A nanobody against a HigA-family antidote protein

A leucine near the end of a helix stands out in this site, set among other hydrophobic side chains and several glutamates. It belongs to the target, a HigA-family addiction module antidote protein from Alphaproteobacteria.

Target sequence: MVKLDPVHPGEILKEEFLIPLELSARRFAEIVNVPANRITRLINGDVSVTADTAYRLSRALGTTPDFWLNLQNKYDLHIVEDNGDYDDIVPIAAA

Starting nanobody: QVQLQESGGGLVQAGGSLRLSCAASGNTSGINAMGWYRQAPGKEREFVAGILRSGYPYYADSVKGRFTISRDNAKNTVYLQMNSLKPEDTAVYYCAVMSFSDSDYRSNRFYWGQGTQVTVSS

Computed backbone of the complex, before any changes:
């Protein structure tokens, strides 16, 4: 069972893949054919994983694209749940 | 769960060449990267070269241009061609693989071989 609260997917990329593989952000950007700052922003948590990024990561690292998108979804939901401002939305009666 | 079998080490004169091999067996379906590390007496283990499942190779600066890593995915085997060997390349060379399971990001596992000695005489 994973104990961690949702963390930014960029942190997972850095800590669980790049560091153990001895890949710098610059080298990894070359591998996935993007500018280096796109990877540095991602690992710093400054930008989200897009579908394009998820596919590039999956091809390079042998994951599925869904692995990365699911991490992003969990992170995004955690952020909005901390804001806590959806109580005025009333469910639609089904039947 | 992954077993690694290294071969190809030995004694060689400076300027010579050796080719290391490492075959992975067991639960190999999750292997996404393979590589080589080395440890000289009295020094910390250092990265030498790695190769991703796609076949993309990358190298430590100290061996770039002299060493070539390759892999055969059908055999789950990684190779290190070492050319222009120098006495400072003398070390125990360790094969390593990283295995990933898509169930959880914490399911990454690193597996190590037992090492093979490479000795380069001047």
């Amino acid at each position: 069972m994973v104990k961690l609260d949702p963390v930014h997917p960029g942190e997972i990329l850095k800590e669980e893949f790049l560091i153990p593989l001895e890949l710098s952000a610059r080298r990894f950007a070359e591998i996935v054919n993007v500018p280096a700052n796109r990877i540095t922003r991602l690992i710093n948590g400054d930008v989200s994983v897009t579908a394009d990024t998820a596919y590039r990561l999956s091809r390079a690292l042998g994951t599925t694209p869904d692995f990365w998108l699911n991490l992003q979804n969990k992170y995004d939901l955690h952020i909005v749940e901390d804001n806590g401002d959806y109580d005025d939305i009333v469910p639609i009666a089904a039947a | 769960q992954v077993q690694l079998q290294e071969s190809g080490g030995g004694l060689v004169q400076a300027g010579g060449s050796l080719r290391l091999s490492c075959a992975a067996s067991g639960n190999t379906s999750g292997i996404n990267a393979m590589g080589w590390y080395r440890q000289a007496p009295g020094k910390e283990r250092e990265f030498v070269a790695g190769i991703l499942r796609s076949g993309y190779p990358y190298y430590a600066d100290s061996v770039k241009g002299r060493f070539t890593i390759s892999r055969d995915n059908a055999k789950n085997t990684v190779y290190l061609q070492m050319n222009s060997l120098k006495p400072e390349d003398t070390a125990v060379y360790y094969c390593a693989v990283m295995s990933f399971s898509d169930s959880d990001y914490r399911s990454n596992r690193f597996y190590w071989g037992q090492g093979t000695q490479v000795t380069v005489s001047s």

Every structure and every effect on binding here comes from computation rather than experiment. Numbering is sequential along each chain, with no antibody scheme. Each candidate mutates the working design, the best binder so far.

Candidate 1. Tyr58→Pro seems to diminish predicted affinity sharply. In CDR2, the tyrosine lies against target Leu21 and Leu23 and hydrogen-bonds to the Leu21 backbone. With proline, the binder cannot be placed reliably, plausibly because both ring and hydroxyl are gone and the backbone is constrained.

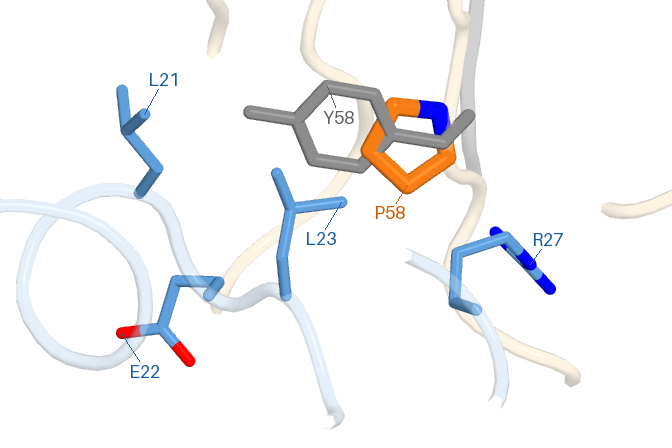
Tyr58→Pro overlaid on the earlier pose, with the old side chain gray, the new one orange, and target Leu21, Glu22, Leu23 and Arg27 blue. Each close-up shows one of several predicted models, with close polar atoms joined by dashes; only those that persist from model to model count as bonds in the text.

Candidate 2. Introduced into CDR3, Phe110→Gln is a predicted improvement for binding. Glutamine only grazes target Pro20, where the ring rested, but binder Met98 takes up that contact and framework Tyr37 hydrogen-bonds to target Glu22. Other CDR3 packing is lost, so the cause is uncertain. The mutation is kept.

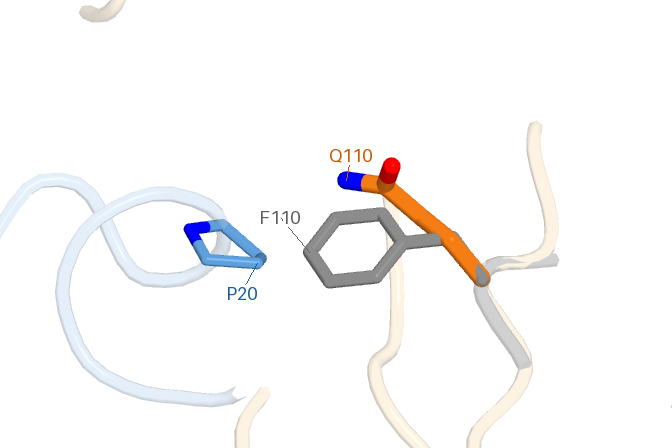
Phe110→Gln beside target Pro20.

Candidate 3. The short version for Leu52→Lys + Tyr105→Leu: much worse predicted binding. Leu52 in CDR2 touches target Leu21 and Ile31, while Tyr105 in CDR3 spans target Ile12, Glu16, Phe67 and Leu71. No trustworthy pose emerges. A charge among hydrophobic residues or the missing ring could be responsible.

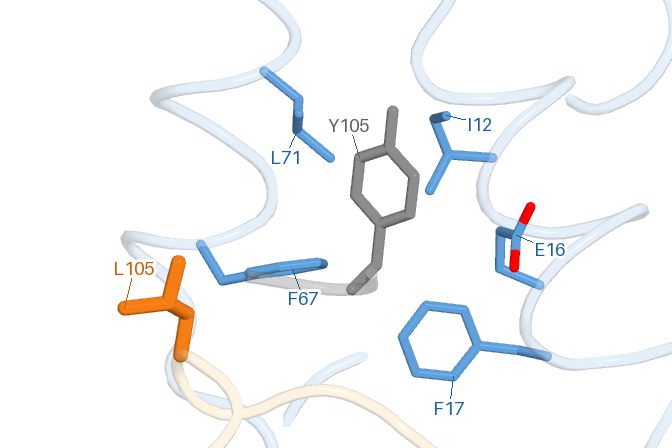
Tyr105→Leu overlaid on the earlier pose, near target Ile12, Glu16, Phe67 and Leu71.

Candidate 4. Assuming the binder acquires Tyr58→Met + Phe100→Leu, the complex is expected to be far less stable. Two rings disappear, one from target Leu21 and Leu23, the other, in CDR3, from target Phe17, Leu21 and Leu61. The new placement is too uncertain to interpret, but hydrophobicity alone appears insufficient.

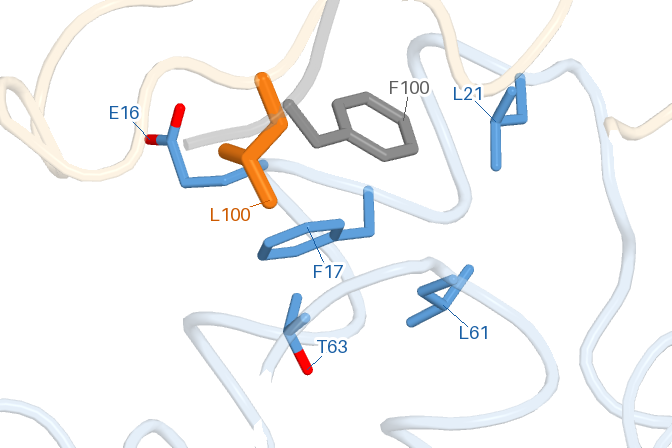
Phe100→Leu overlaid on the earlier pose, near target Phe17, Leu21 and Leu61.

Candidate 5. Note on Arg106→Tyr: it weakens computed affinity. This CDR3 arginine has no lasting contact, whereas tyrosine reaches target Ile12, Glu16 and Phe67. Binder Tyr105 loses its hold on Ile12, however, so the two rings may compete for one surface.

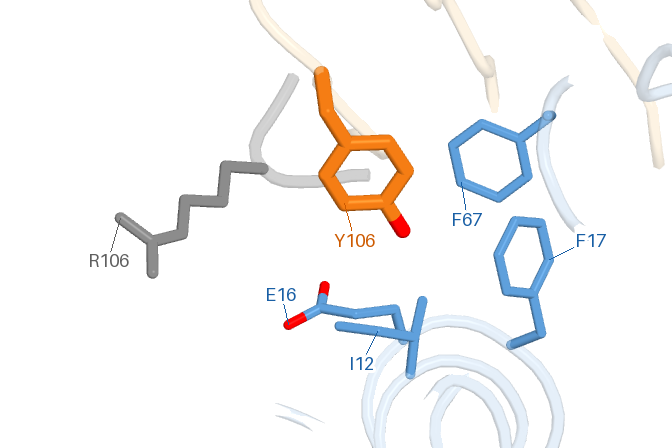
Arg106→Tyr near target Ile12, Glu16 and Phe67, with the old binder overlaid on the new pose.

Candidate 6. Asp102→Glu in CDR3: predicted to be on par with the working design. Aspartate only brushes the target around Thr64, while the longer glutamate hydrogen-bonds to that residue's side chain and backbone and meets target Phe67. Binder Tyr105 and Asn108 lose contacts with target Glu16, perhaps cancelling the gain. The working design stands.

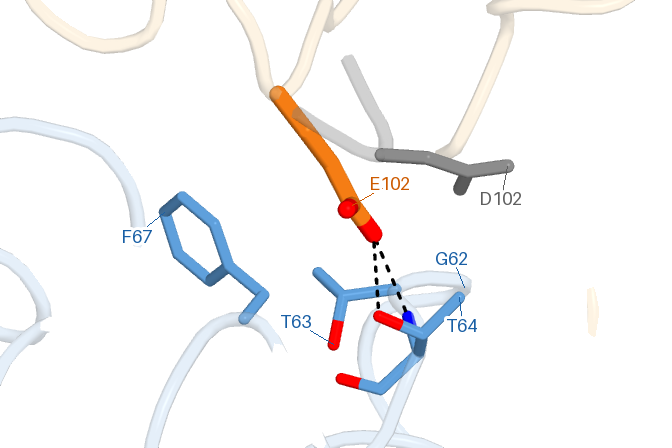
Asp102→Glu beside target Gly62, Thr63, Thr64 and Phe67.

Candidate 7. Arg53→His + Asp102→Glu seems to enhance predicted affinity. In CDR2, histidine settles against target Leu61 and Gly62, where arginine had no consistent partner. Glu102 again bonds to target Thr64, and the pose shifts. Since Glu102 alone is neutral, His53 probably makes the difference, by itself or in concert with it. Both carry forward.

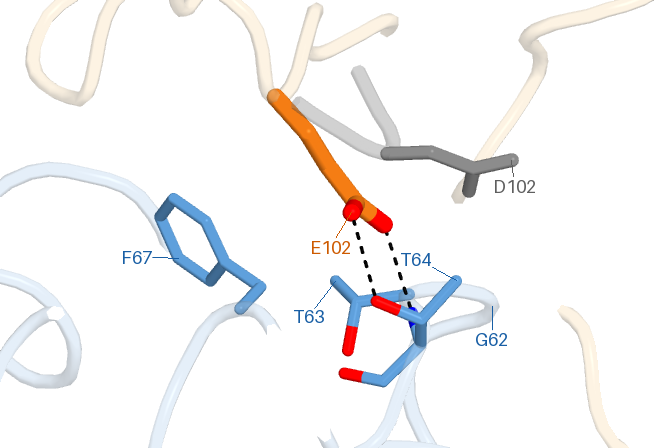
Asp102→Glu in the paired candidate, with target Gly62, Thr63, Thr64 and Phe67.

Candidate 8. Introduced together, Tyr58→Leu + Tyr105→Phe is a major setback for modelled binding. Leu58 retains target Leu23 but gives up both the packing and the hydrogen bond at Leu21. Phe105 holds target Ile12, Phe67 and Leu71, losing only Val7. Position 58 looks the costlier, though the pair cannot prove it.

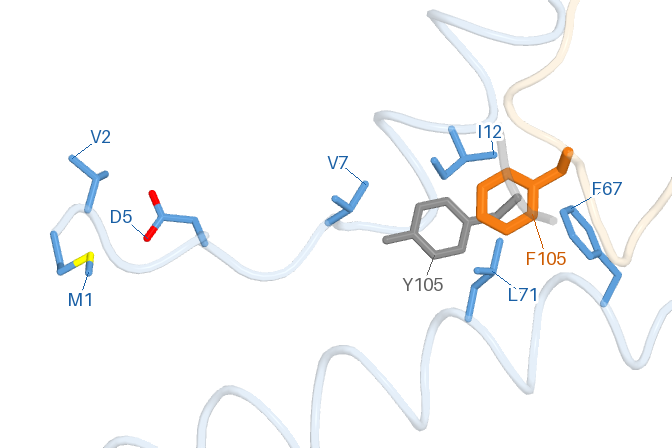
Tyr105→Phe among target Val7, Ile12, Phe67 and Leu71.

Candidate 9. In short, Ala33→Val + Phe100→Tyr predicts much worse binding. Position 33 in CDR1 touches target Leu21 either way. Tyr100 keeps target Phe17 and Phe67 and trades Glu16 for Thr63, while binder Arg106 loses a salt bridge to target Glu11. Either position may lack room for extra bulk.

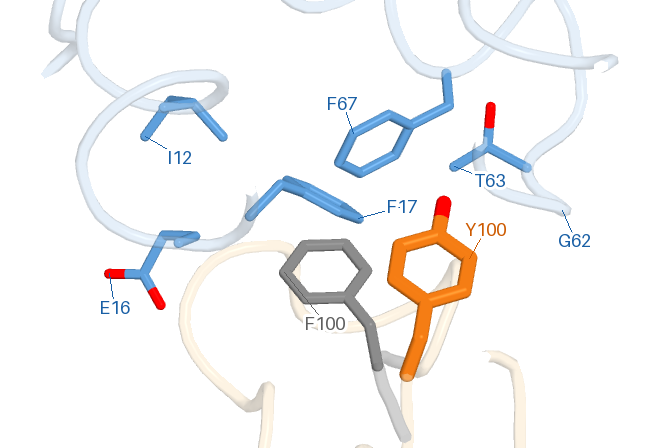
Phe100→Tyr near target Glu16, Phe17, Thr63 and Phe67.

Candidate 10. With Asn108→Ser, the modelled complex is about as stable as before. Serine preserves this CDR3 position's backbone-mediated hydrogen bonds with target Glu16 and adds another bond, but no longer reaches target Pro20. The exchange looks even and is not adopted.

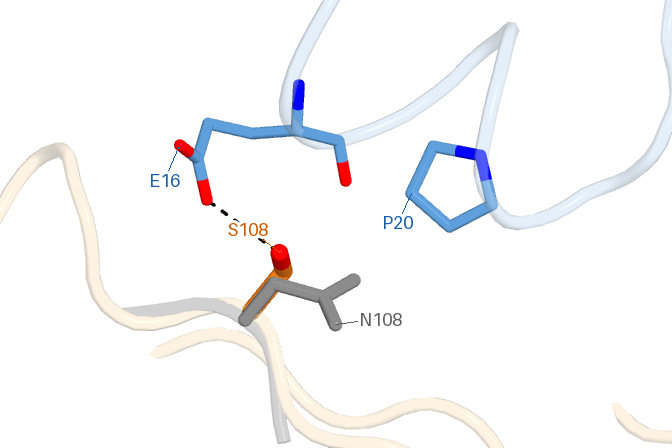
Asn108→Ser beside target Glu16 and Pro20.

Candidate 11. Note on Tyr58→Phe + Glu102→Thr: predicted affinity falls steeply. Phe58 still covers target Leu21 and Leu23 but has no hydroxyl for the backbone hydrogen bond. The shorter Thr102 loses the bonds to target Thr64 and scarcely reaches Phe67. Either polar loss could matter.

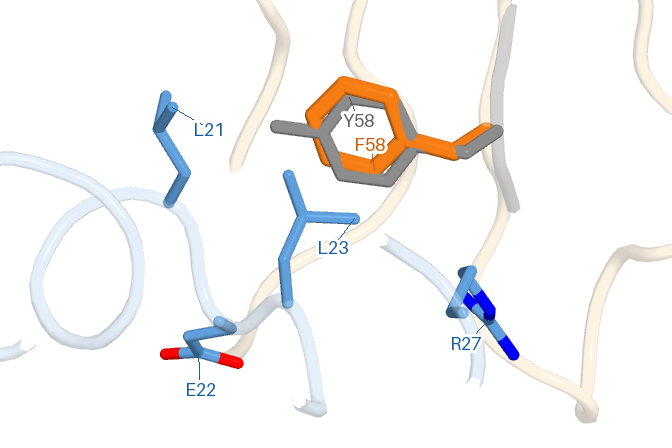
Tyr58→Phe with target Leu21, Glu22, Leu23 and Arg27.

Candidate 12. Ser54→Gly + Gln110→Phe: expected to give a better binder than the working design. Gly54 keeps the backbone hydrogen bond to target Ala60, and binder Leu52 and Tyr56 now close onto that alanine, perhaps using space the serine vacates. The restored Phe110 swaps a hydrogen bond to the target's Pro20 backbone for packing against Pro20 and Leu21. Both are kept, with their contributions unresolved.

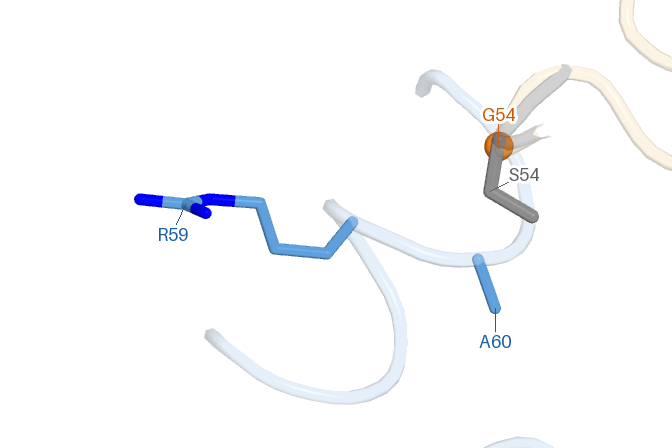
Ser54→Gly beside target Arg59 and Ala60.

Candidate 13. Tyr58→Lys + Tyr105→Arg seems to diminish computed affinity greatly. Lys58 leaves target Leu21, Leu23 and Arg27 for a salt bridge with Glu22. Arg105 keeps target Ile12 but loses Val7, Phe67 and Leu71. Charged side chains apparently cannot replace rings on these largely nonpolar patches.

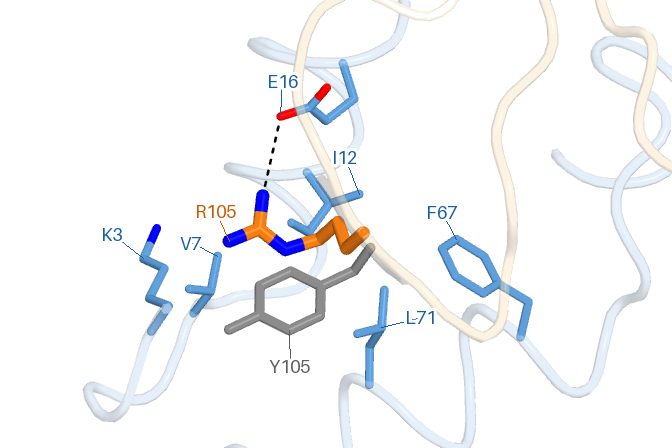
Tyr105→Arg among target Val7, Ile12, Phe67 and Leu71.

Candidate 14. Introduced alone, Tyr58→Asp is a large setback for predicted binding. Aspartate forms a salt bridge with target Arg27 but abandons Leu21 and Leu23, and binder Leu52 loses target Phe28 and Ala60. The ion pair seems poor compensation for the tyrosine's packing and hydrogen bond.

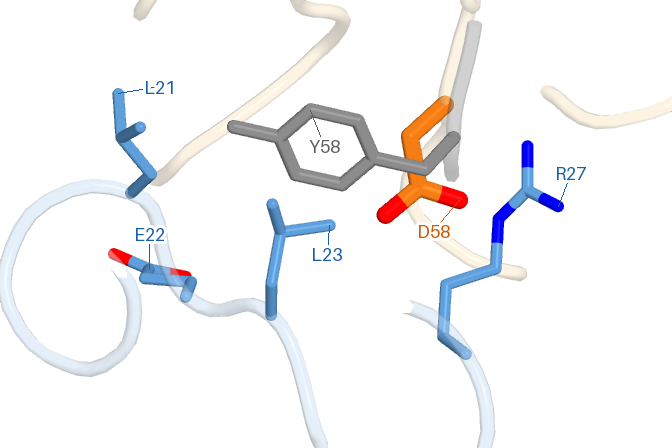
Tyr58→Asp with target Leu21, Glu22, Leu23 and Arg27.

Candidate 15. The short version for Asn108→Ser in the current working design: no real change predicted. Serine, like asparagine, hydrogen-bonds to target Glu16, although the bond to that residue's backbone goes. Either small polar side chain appears adequate, and asparagine stays.

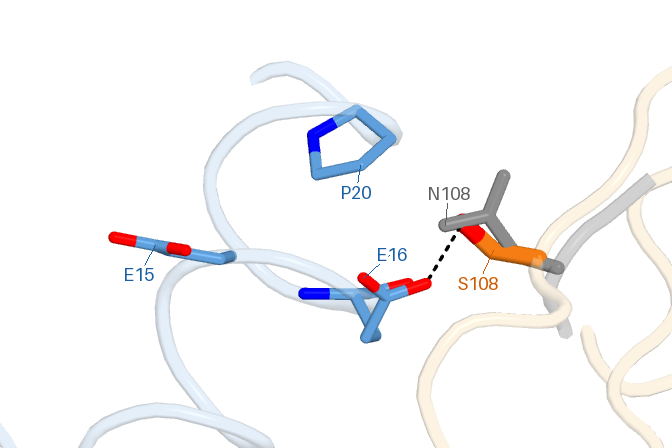
Asn108→Ser near target Glu15, Glu16 and Pro20.

Candidate 16. Assuming the binder acquires Arg106→Tyr + Asn108→Ser, the complex is expected to stay about as stable. Arg106 by now forms salt bridges with target Glu11 and Glu16. Tyrosine exchanges these for contact with target Phe67 and Leu71 and a hydrogen bond to Lys74, while binder Tyr105 loses Leu71. Ser108 holds target Glu16. Gains and losses seem to balance, and neither mutation is kept.

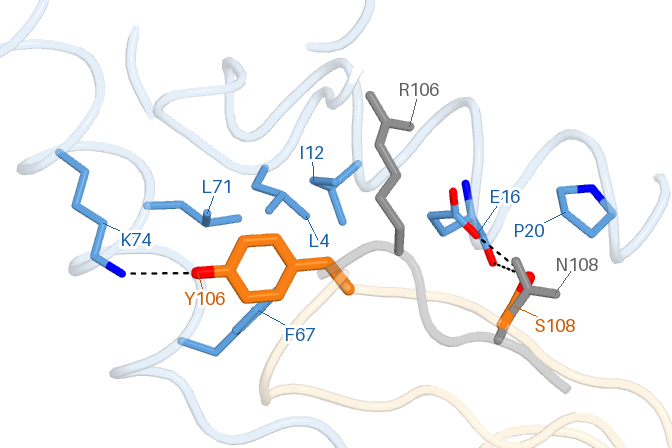
Arg106→Tyr + Asn108→Ser with target Ile12, Glu16, Phe67, Leu71 and Lys74.

Candidate 17. Leu52→Tyr: predicted to give a far poorer binder than the working design. Leucine nests among target Leu23, Phe28, Ile31, Ala60 and Leu61. With tyrosine there is no dependable pose, suggesting that this hydrophobic pocket cannot take a larger ring with a polar tip.

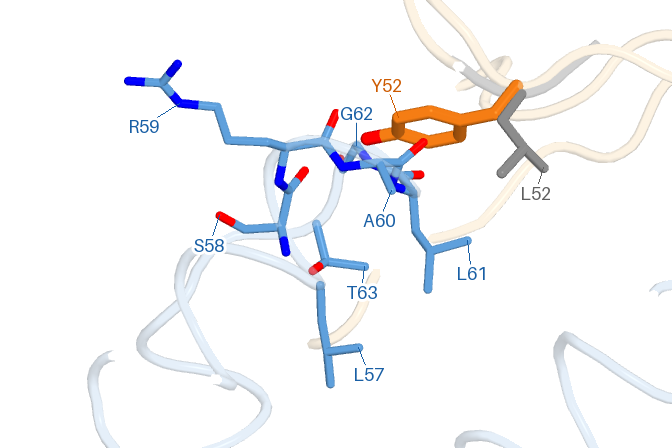
Leu52→Tyr overlaid on the earlier pose, beside target Leu57 through Thr63.

The best design overall is candidate 12, which carries Arg53→His + Ser54→Gly + Asp102→Glu, with position 110 back to phenylalanine. It is predicted to bind far better than the starting nanobody, and its interface is modelled with confidence.

Final sequence: QVQLQESGGGLVQAGGSLRLSCAASGNTSGINAMGWYRQAPGKEREFVAGILHGGYPYYADSVKGRFTISRDNAKNTVYLQMNSLKPEDTAVYYCAVMSFSESDYRSNRFYWGQGTQVTVSS

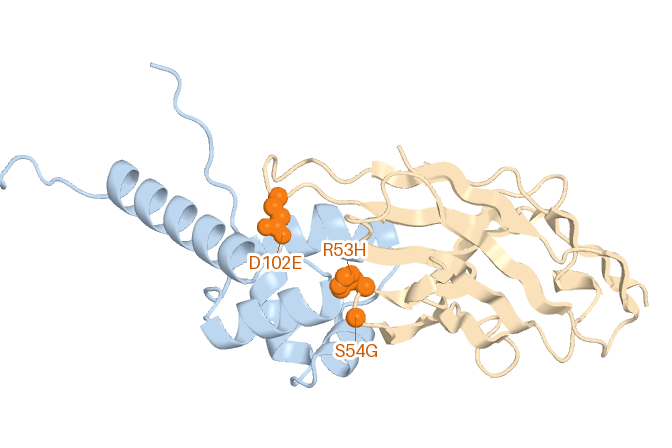
The final complex, with the target pale blue, the binder pale orange and the changes from the start as orange spheres.

The predictions favor a hydrophobic core of contacts edged with hydrogen bonds. In CDR2, that means Tyr58 covering target Leu21 and bonding to its backbone, and Leu52 filling the neighboring pocket. His53 and Gly54 suit the target's Ala60 to Gly62 stretch, though each arrives with a second mutation. In CDR3, Phe100 and Tyr105 cover the surface around target Ile12, Phe17 and Phe67, and Glu102 has the length to reach target Thr64.

There is more latitude at binder position 108, where asparagine or serine engages target Glu16, while the choice at 106 and 110 seems to depend on the surrounding design. The predictions argue against replacing Tyr58, enlarging Leu52, or trading aromatic packing for salt bridges. On the weaker evidence of paired mutations, they also discourage charge at 52 or 105, extra bulk at 33 or 100, and threonine at 102.